# Fitting a nanobody to a DUF541 protein

How does one small binder satisfy a surface that is greasy in one place and polar right next door? That is the problem posed by our target, a DUF541 domain-containing protein from Nocardioides. The site mixes hydrophobic side chains with aspartates, histidines and exposed backbone, and covering a polar group costs it the water it was bonded to.

The target sequence is: MRTITVVGHGSTRVVPDTAALRVGAAHQGTSLAEALAGASSAGEAVVAVARRHVDAANVSSRDLSVWPAHDHGGRPAGFQARHGYTILCPDLALAGKIVTELATEVGDRLQVDGVTLEVADTAAAEVGAREAAYADALARASHLAALAGVRLGEVRAVVEGGAAGPMTGGPEALARRDVSFEPGQSTLSQTLTVTWSVT

Our starting nanobody is: EVQLVESGGGVVQPGGSLRLSCAASGFFFFFFAMSWVRQAPGKGPEWVSSITRTGGTTYYADSVKGRFTISRDNSKNTLYLQMNSLRPEDTALYYCARENQYQIGRYDKSSQGTLVTVSS

Predicted starting complex, target first:
Amino acid sequence: MRTITVVGHGSTRVVPDTAALRVGAAHQGTSLAEALAGASSAGEAVVAVARRHVDAANVSSRDLSVWPAHDHGGRPAGFQARHGYTILCPDLALAGKIVTELATEVGDRLQVDGVTLEVADTAAAEVGAREAAYADALARASHLAALAGVRLGEVRAVVEGGAAGPMTGGPEALARRDVSFEPGQSTLSQTLTVTWSVT
Amino acid sequence: EVQLVESGGGVVQPGGSLRLSCAASGFFFFFFAMSWVRQAPGKGPEWVSSITRTGGTTYYADSVKGRFTISRDNSKNTLYLQMNSLRPEDTALYYCARENQYQIGRYDKSSQGTLVTVSS
């Protein structure tokens, strides 16, 4: 059975509306117990700051780690503990305020893993990207059929690829005196591999 | 792109002073502890001084304690090293370094360096 197979590409523009703040509360102590207690105390401060601005459902614990520590001269210096958190901020203007307050109120115990700008609901954009990908595949297959002197027939297979979006924020990506996040315009992309019979 | 650019090096007589500056860009400066490191001709790198992200705690190598002062201005994304009572043995290439956020005492970015020469 003769067929034509193509890969169609489609995309939809999206504007990020949510900031995901990934932070840690860390403390170095002379003992394991001291390090854990200090990280816990710093973590309470992270939660207190976050809860002034976002609902409890938007603040989650991620992980707790402890490891041997060294001083700036490279000598053993007890233990370091770290408690990780994710803070989802549905208002991008608020995200900068939260980061600034964390830096001030948690101070030297704060670690910032990253800040990413996200689209909370991608369902409509995914449908649009898939529709565009199918239209592209059909156009490509129709052109190939014409070049080969055949007629495009029934769809025999459709294999969905993956969706991909850009990452827009983080400490290494931005250098500002005032912490602020501007979402810009991003693209959600999709690919479809489509096979038609030909006559 | 993460960049650290230092300035303020030069030639000075023993007992003199210099102030080094390190301008940071491409990252949130106030999230990172910062360090000064020096390398004398023919020697390996030597840690000089470190400062916490808020500036609340400073650390010094014994060889410079009492003579050098590290500071930072987070509103200007700038790190400083005030070097007083300079000695010939302070002659070195000085560079600033950003401490790794997850591995205390490790550096994930450093500047190219500025030469400080202390001679009569």

All structures and outcomes here are computed, and none is measured by experiment. Residues are numbered sequentially along each chain, without an antibody numbering scheme.

At the outset, the nanobody's first binding loop, CDR1, faces hydrophobic target residues including V99, V179 and F181. CDR2 meets the target loop carrying D108, and CDR3 lies against the target strand from Q111 to D113. We compare each variant with the working design, the best sequence up to that point. Every substitution is in the nanobody.

## R98H

We begin at the base of CDR3 with R98H, and predicted affinity falls. The arginine only grazes target E172, yet with histidine the nanobody cannot be placed reliably. So faint a contact hardly explains this. Perhaps a long, positively charged side chain helps support the loop. We keep R98.

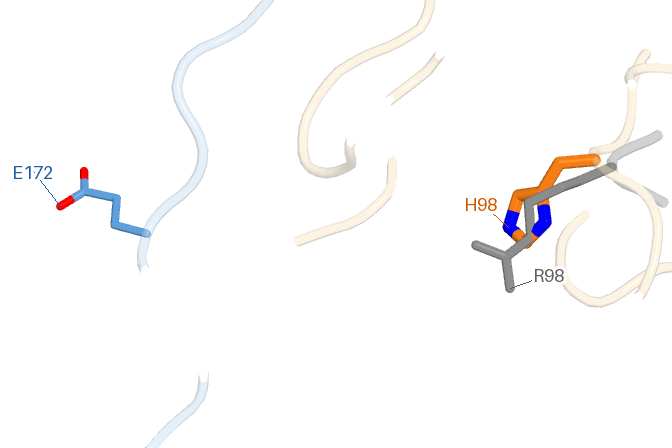
R98H is shown near target E172, with the old side chain in gray, the new one in orange and the target in blue. These views use one predicted model apiece and draw its polar contacts as dashes; some don't hold up in repeat predictions, and the text doesn't count them.

## G26L

G26L, at the start of CDR1, leaves predicted affinity about the same. Glycine brushes target E172, A173 and L174, while leucine brushes E172 and A175. The added hydrocarbon apparently finds nowhere to bury itself, and glycine stays.

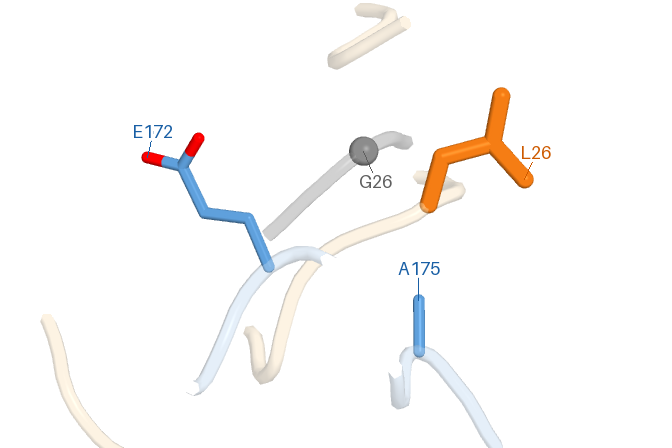
G26L is shown with target E172 and A175.

## F28W/F31L

With F28W/F31L, both in CDR1, predicted affinity rises. Phenylalanine at 28 rests against target P171, V179 and F181. Tryptophan gives up P171, keeps V179 and F181, and reaches V99, V115 and A175. At 31, leucine retains the phenylalanine's contact with target V112 but lets go of V99.

Notice that the target's helical V99 passes from one nanobody residue to the other. A larger ring beside a smaller neighbor may fit this hydrophobic patch better, though we cannot divide the credit. Both substitutions enter the working design.

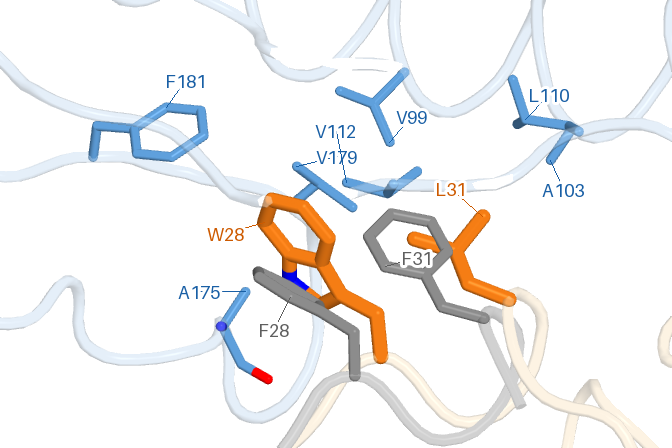
F28W/F31L is shown among target residues including V99, V112, V179 and F181.

## S50Q/Y102W

S50Q in CDR2 and Y102W in CDR3 together come out far behind in the prediction. In the working design, the small serine sits against target H72 and hydrogen-bonds to it. The tyrosine lies against target R82 and Q111 and hydrogen-bonds to D113.

The variant has no dependable binding geometry to inspect. Glutamine may crowd the histidine, and tryptophan lacks tyrosine's hydroxyl, so either could be responsible. We take neither.

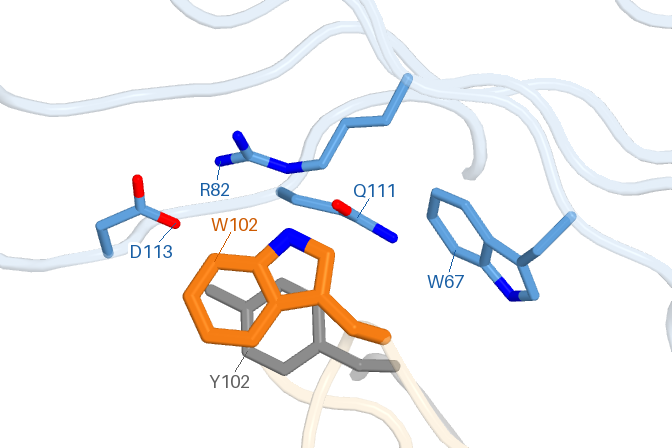
Y102W is shown with target W67, R82, Q111 and D113.

## G26N

G26N comes out roughly level in the prediction. Glycine has no consistent target partner in the current working design, whereas asparagine settles against target A175. An extra contact, then, need not improve a design. We continue with glycine.

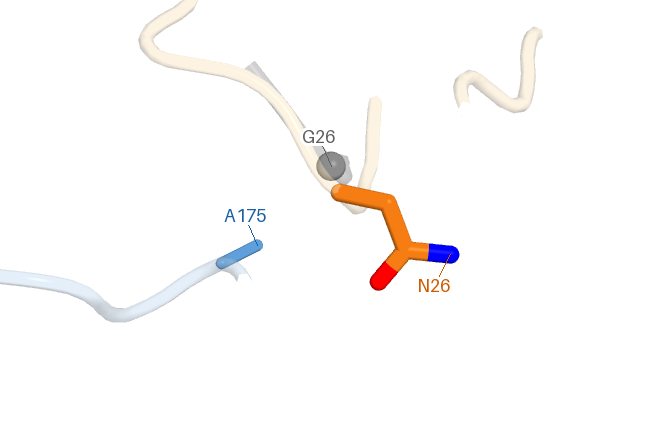
G26N is shown beside target A175.

## G26Q/F27W

The CDR1 pair G26Q/F27W makes little difference to predicted affinity. Glutamine skims target R176, where glycine had no regular contact. At 27, phenylalanine only brushes target A175, but tryptophan lies against A173, R176 and V179, and its backbone hydrogen-bonds to that of R176.

Meanwhile, nanobody W28 loses target V99, V115 and A175. The gains at one position plausibly cancel the losses next door, and the working design is unchanged.

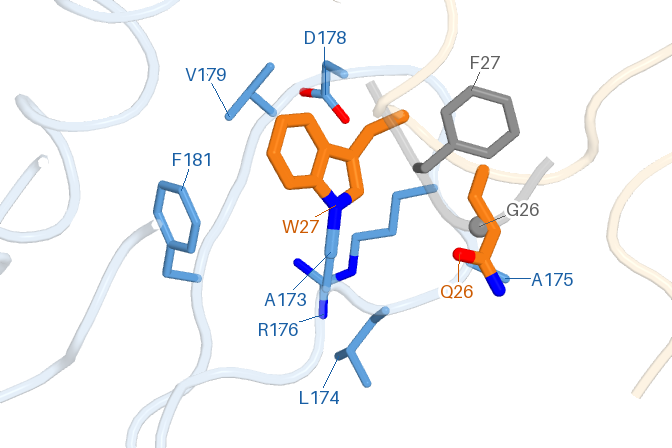
G26Q/F27W is shown near target A173, A175, R176 and V179, with the old binder overlaid on the new pose.

## F27V/I104S

Predicted affinity decreases with F27V/I104S. In CDR1, valine loses the phenylalanine's faint contact with target A175. In CDR3, isoleucine leans on target H72, while serine merely grazes H70.

The effects spread: nanobody W28 loses target A175 and F181, and nanobody F30 loses target V179. Smaller side chains may loosen packing in both loops, although their separate roles are unresolved. We leave this pair behind.

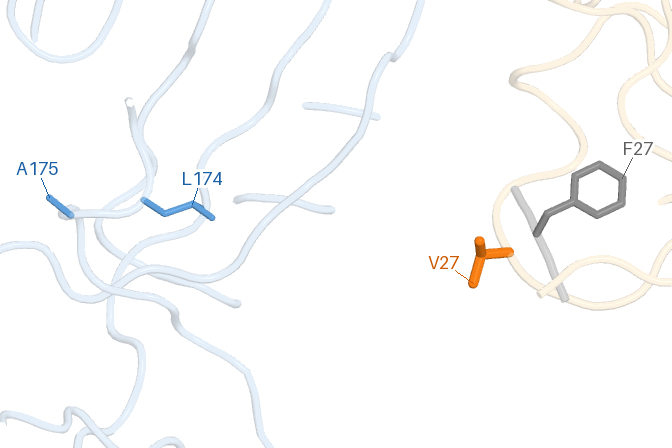
F27V is shown with target L174 and A175.

## T54N/Q101G

The T54N/Q101G variant is expected to be a much weaker binder. The threonine in CDR2 fits against target G107 and D108, hydrogen-bonding to D108 through backbone and side chain. The glutamine in CDR3 lies along target Q111, bonds to it through its own backbone, and uses its side chain to bond to the backbone of target V112.

No reliable complex emerges for the variant. Asparagine changes the reach of a hydrogen-bonding group, while glycine removes a side chain and adds flexibility. Either might unsettle the interface, and neither is kept.

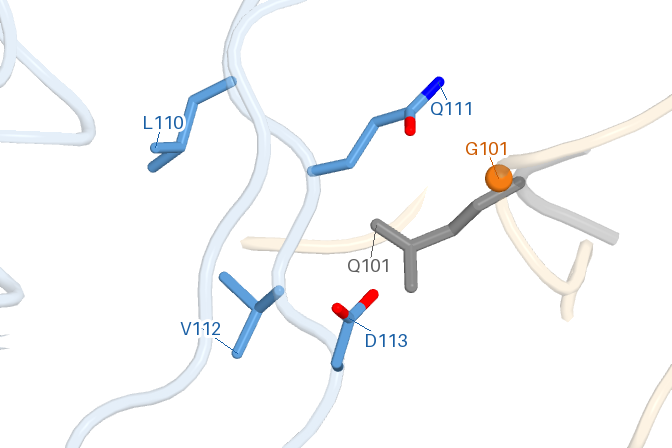
Q101G is shown beside target L110, Q111, V112 and D113.

## G56K/R98K

G56K/R98K comes out ahead in the prediction. At 56 in CDR2, lysine makes only glancing contact with target D108, just as glycine does. At 98, neither arginine nor lysine consistently meets the target. Elsewhere, nanobody W28 loses target A175.

These contacts do not explain the gain. Added positive charge near the target's aspartate might help, and lysine at 98 preserves a charge that histidine would largely lose, but both ideas are inferences. We carry both lysines forward.

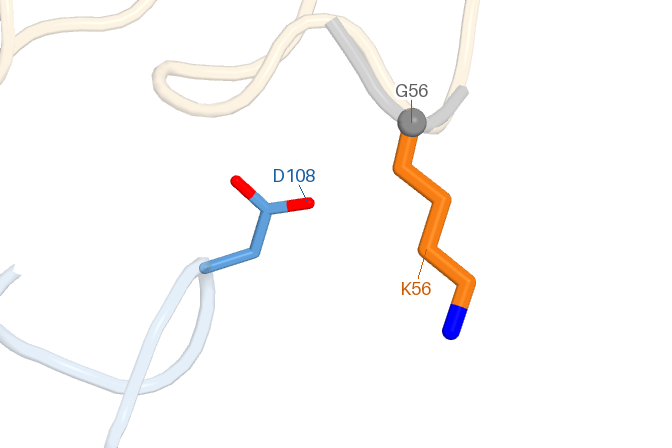
G56K is shown with target D108.

## L31F/T54N

With L31F/T54N, predicted affinity falls sharply. Leucine at 31 contacts target V112, and phenylalanine extends that to L110 and Q111. At 54, however, asparagine loses the threonine's hydrogen bonds to target D108 and its fit against G107, leaving only a light touch on D108.

Both variants containing T54N fare badly, which suggests that threonine's short, hydroxyl-bearing side chain suits this target loop. Still, neither tests it alone. We retain L31 and T54.

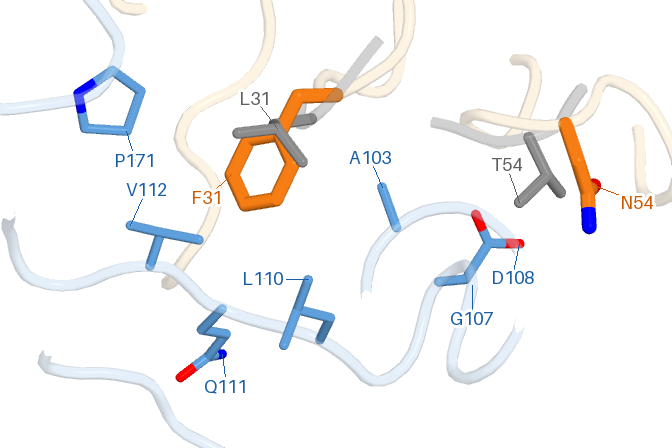
L31F/T54N is shown with target residues including G107, D108, L110, Q111 and V112.

## G26D/Y102F

G26D/Y102F is expected to reduce affinity. Position 26 trades a marginal contact with target A175 for equally marginal ones with A173 and R176. At 102, tyrosine contacts target Q111 and hydrogen-bonds to D113, whereas phenylalanine rests against R82 instead.

Since position 26 tolerates other substitutions, the missing hydroxyl is the likelier cause, though the new negative charge could also matter. The working design stands.

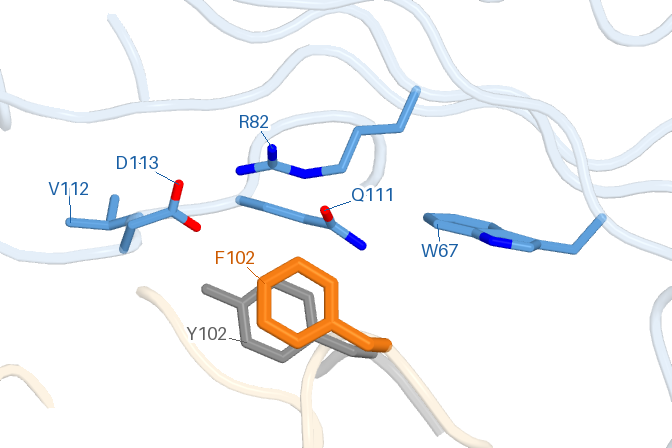
Y102F is shown with target residues including R82, Q111 and D113.

## F27Y/L31D

F27Y/L31D brings a large decrease in predicted affinity. Beforehand, the phenylalanine just reaches target A175 and the leucine sits against target V112. Afterward, the nanobody's placement is too uncertain to read contacts from.

A carboxylate is costly to bury against valine, so suspicion falls on the aspartate, without clearing the tyrosine. We adopt neither.

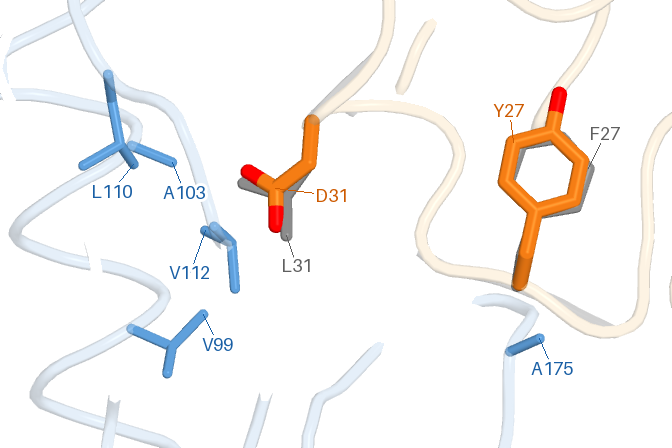
F27Y/L31D is overlaid on the earlier design's pose, with target V99, A103, L110, V112 and A175.

## F30Y/I104L

The F30Y/I104L variant comes out behind in the prediction. In CDR1, phenylalanine spans the target's helical A103 and loop residue V179, but tyrosine keeps only A103. In CDR3, leucine preserves the isoleucine's contact with target H72 and adds D71.

A hydroxyl may be unwelcome in the hydrophobic patch, although the altered branching at 104 could contribute too. F30 and I104 remain.

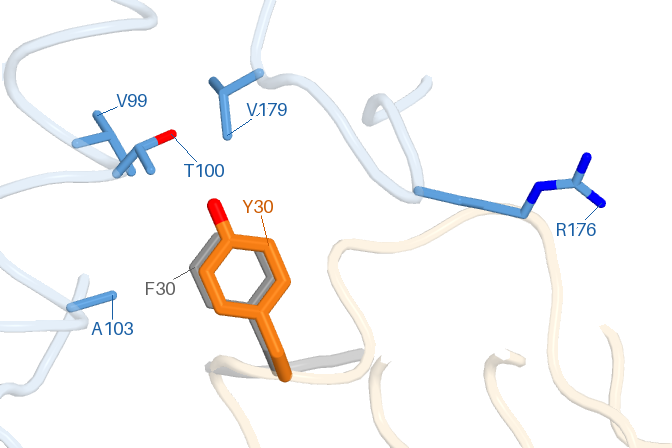
F30Y is shown among target residues including V99, A103 and V179.

## W28F/Q101Y

Predicted affinity falls steeply for W28F/Q101Y. In the working design, the tryptophan covers target V99, A173, V179 and F181, and the glutamine hydrogen-bonds to target Q111 and the backbone of V112. The variant yields no trustworthy arrangement.

Phenylalanine at 28 already forms an interface in the starting design, so we might suspect the tyrosine, whose bulky ring cannot mimic a glutamine amide. Reduced hydrophobic coverage may add to the cost. Both substitutions are set aside.

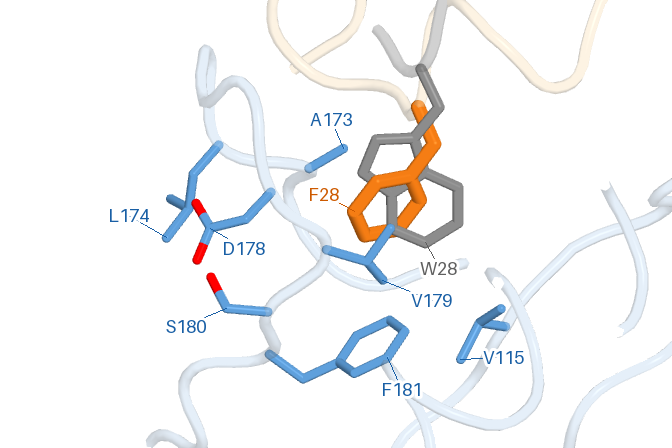
W28F is shown with target residues including A173, L174, V179 and F181.

## R53Q

With R53Q alone, in CDR2, predicted affinity increases greatly. Arginine lies against target D108 and L110, bonding to D108 through its backbone and to the L110 backbone through its side chain. Glutamine keeps the D108 interactions and loses those with L110.

The contacts alone do not account for this result. Arginine shows no salt bridge to the aspartate, so one possibility is that confining and desolvating its long, charged side chain costs more than it returns. Q53 joins the working design.

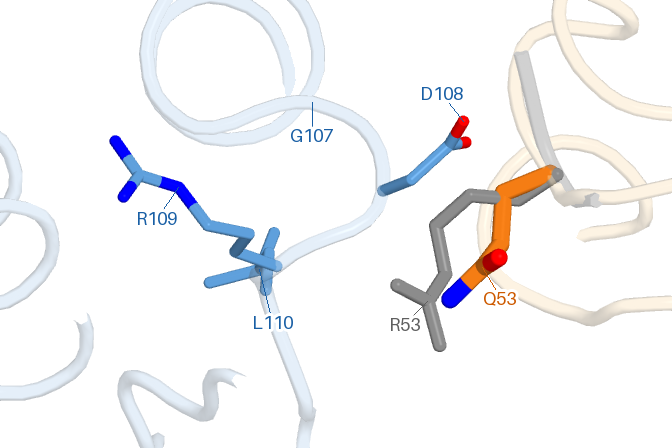
R53Q is shown beside target G107, D108, R109 and L110.

## L31P/T54V

L31P/T54V is expected to give a far weaker binder. Proline, like leucine, contacts target V112. Valine keeps the threonine's contact with target G107 and its backbone hydrogen bond to D108, but loses the side-chain bond and close fit to that aspartate.

Elsewhere, nanobody W28 gains target V112, nanobody F30 gains target V99, and the backbone of nanobody S75 bonds to target R177, evidently without compensating. Valine is nearly threonine's shape, which points to the lost hydroxyl, but proline may also distort CDR1. We keep neither.

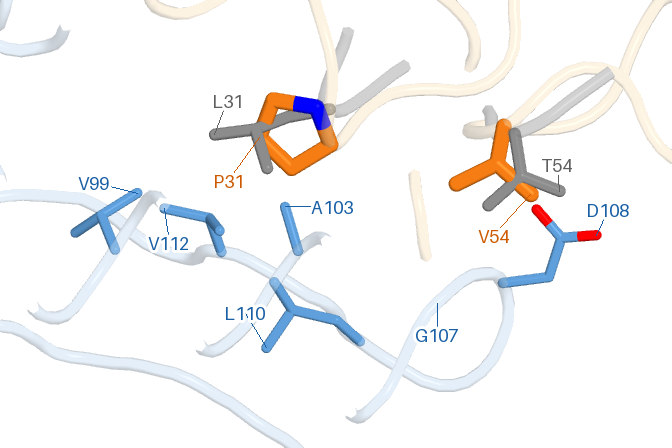
L31P/T54V is shown with target residues including V99, G107, D108 and V112.

## The resulting design

The best design overall carries F28W/F31L/R53Q/G56K/R98K. It comes out far ahead of the start in the prediction, and its interface is modelled with confidence.

Its sequence is: EVQLVESGGGVVQPGGSLRLSCAASGFWFFLFAMSWVRQAPGKGPEWVSSITQTGKTTYYADSVKGRFTISRDNSKNTLYLQMNSLRPEDTALYYCAKENQYQIGRYDKSSQGTLVTVSS

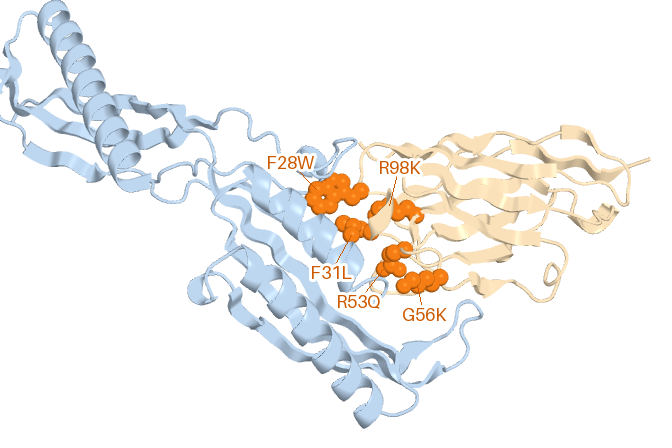
The final complex is shown with the target in pale blue, the nanobody in pale orange and the side chains that differ from the start as orange spheres.

## What this target wants from a binder

The predictions favor a hydrophobic CDR1. Nanobody W28 covers target V99, L174, V179 and F181, F30 spans target A103 and V179, and L31 meets target V112. Position 26 tolerates several side chains without benefiting from them.

Around target D108, they favor neutral hydrogen-bonding residues: nanobody T52, Q53 and T54. The preference for glutamine over arginine at 53 is the clearest, because it is tested alone. Along the target strand, they favor an amide at nanobody position 101 for the V112 backbone and a tyrosine at 102 for D113. Target H72 is surrounded by nanobody W47, Y59 and I104, with hydrogen bonds from the nanobody's S50 and E99. Lysines at 56 and 98 are favored as a pair, despite little direct contact.

The predictions argue against histidine at 98. With less certainty, since these substitutions come in pairs, they also discourage adding polarity at 30, placing charge or proline at 31, enlarging 50, shrinking 104, or replacing the hydrogen-bonding side chains at 54, 101 and 102. Overall, they favor matching each patch's chemistry over simply touching more of the target.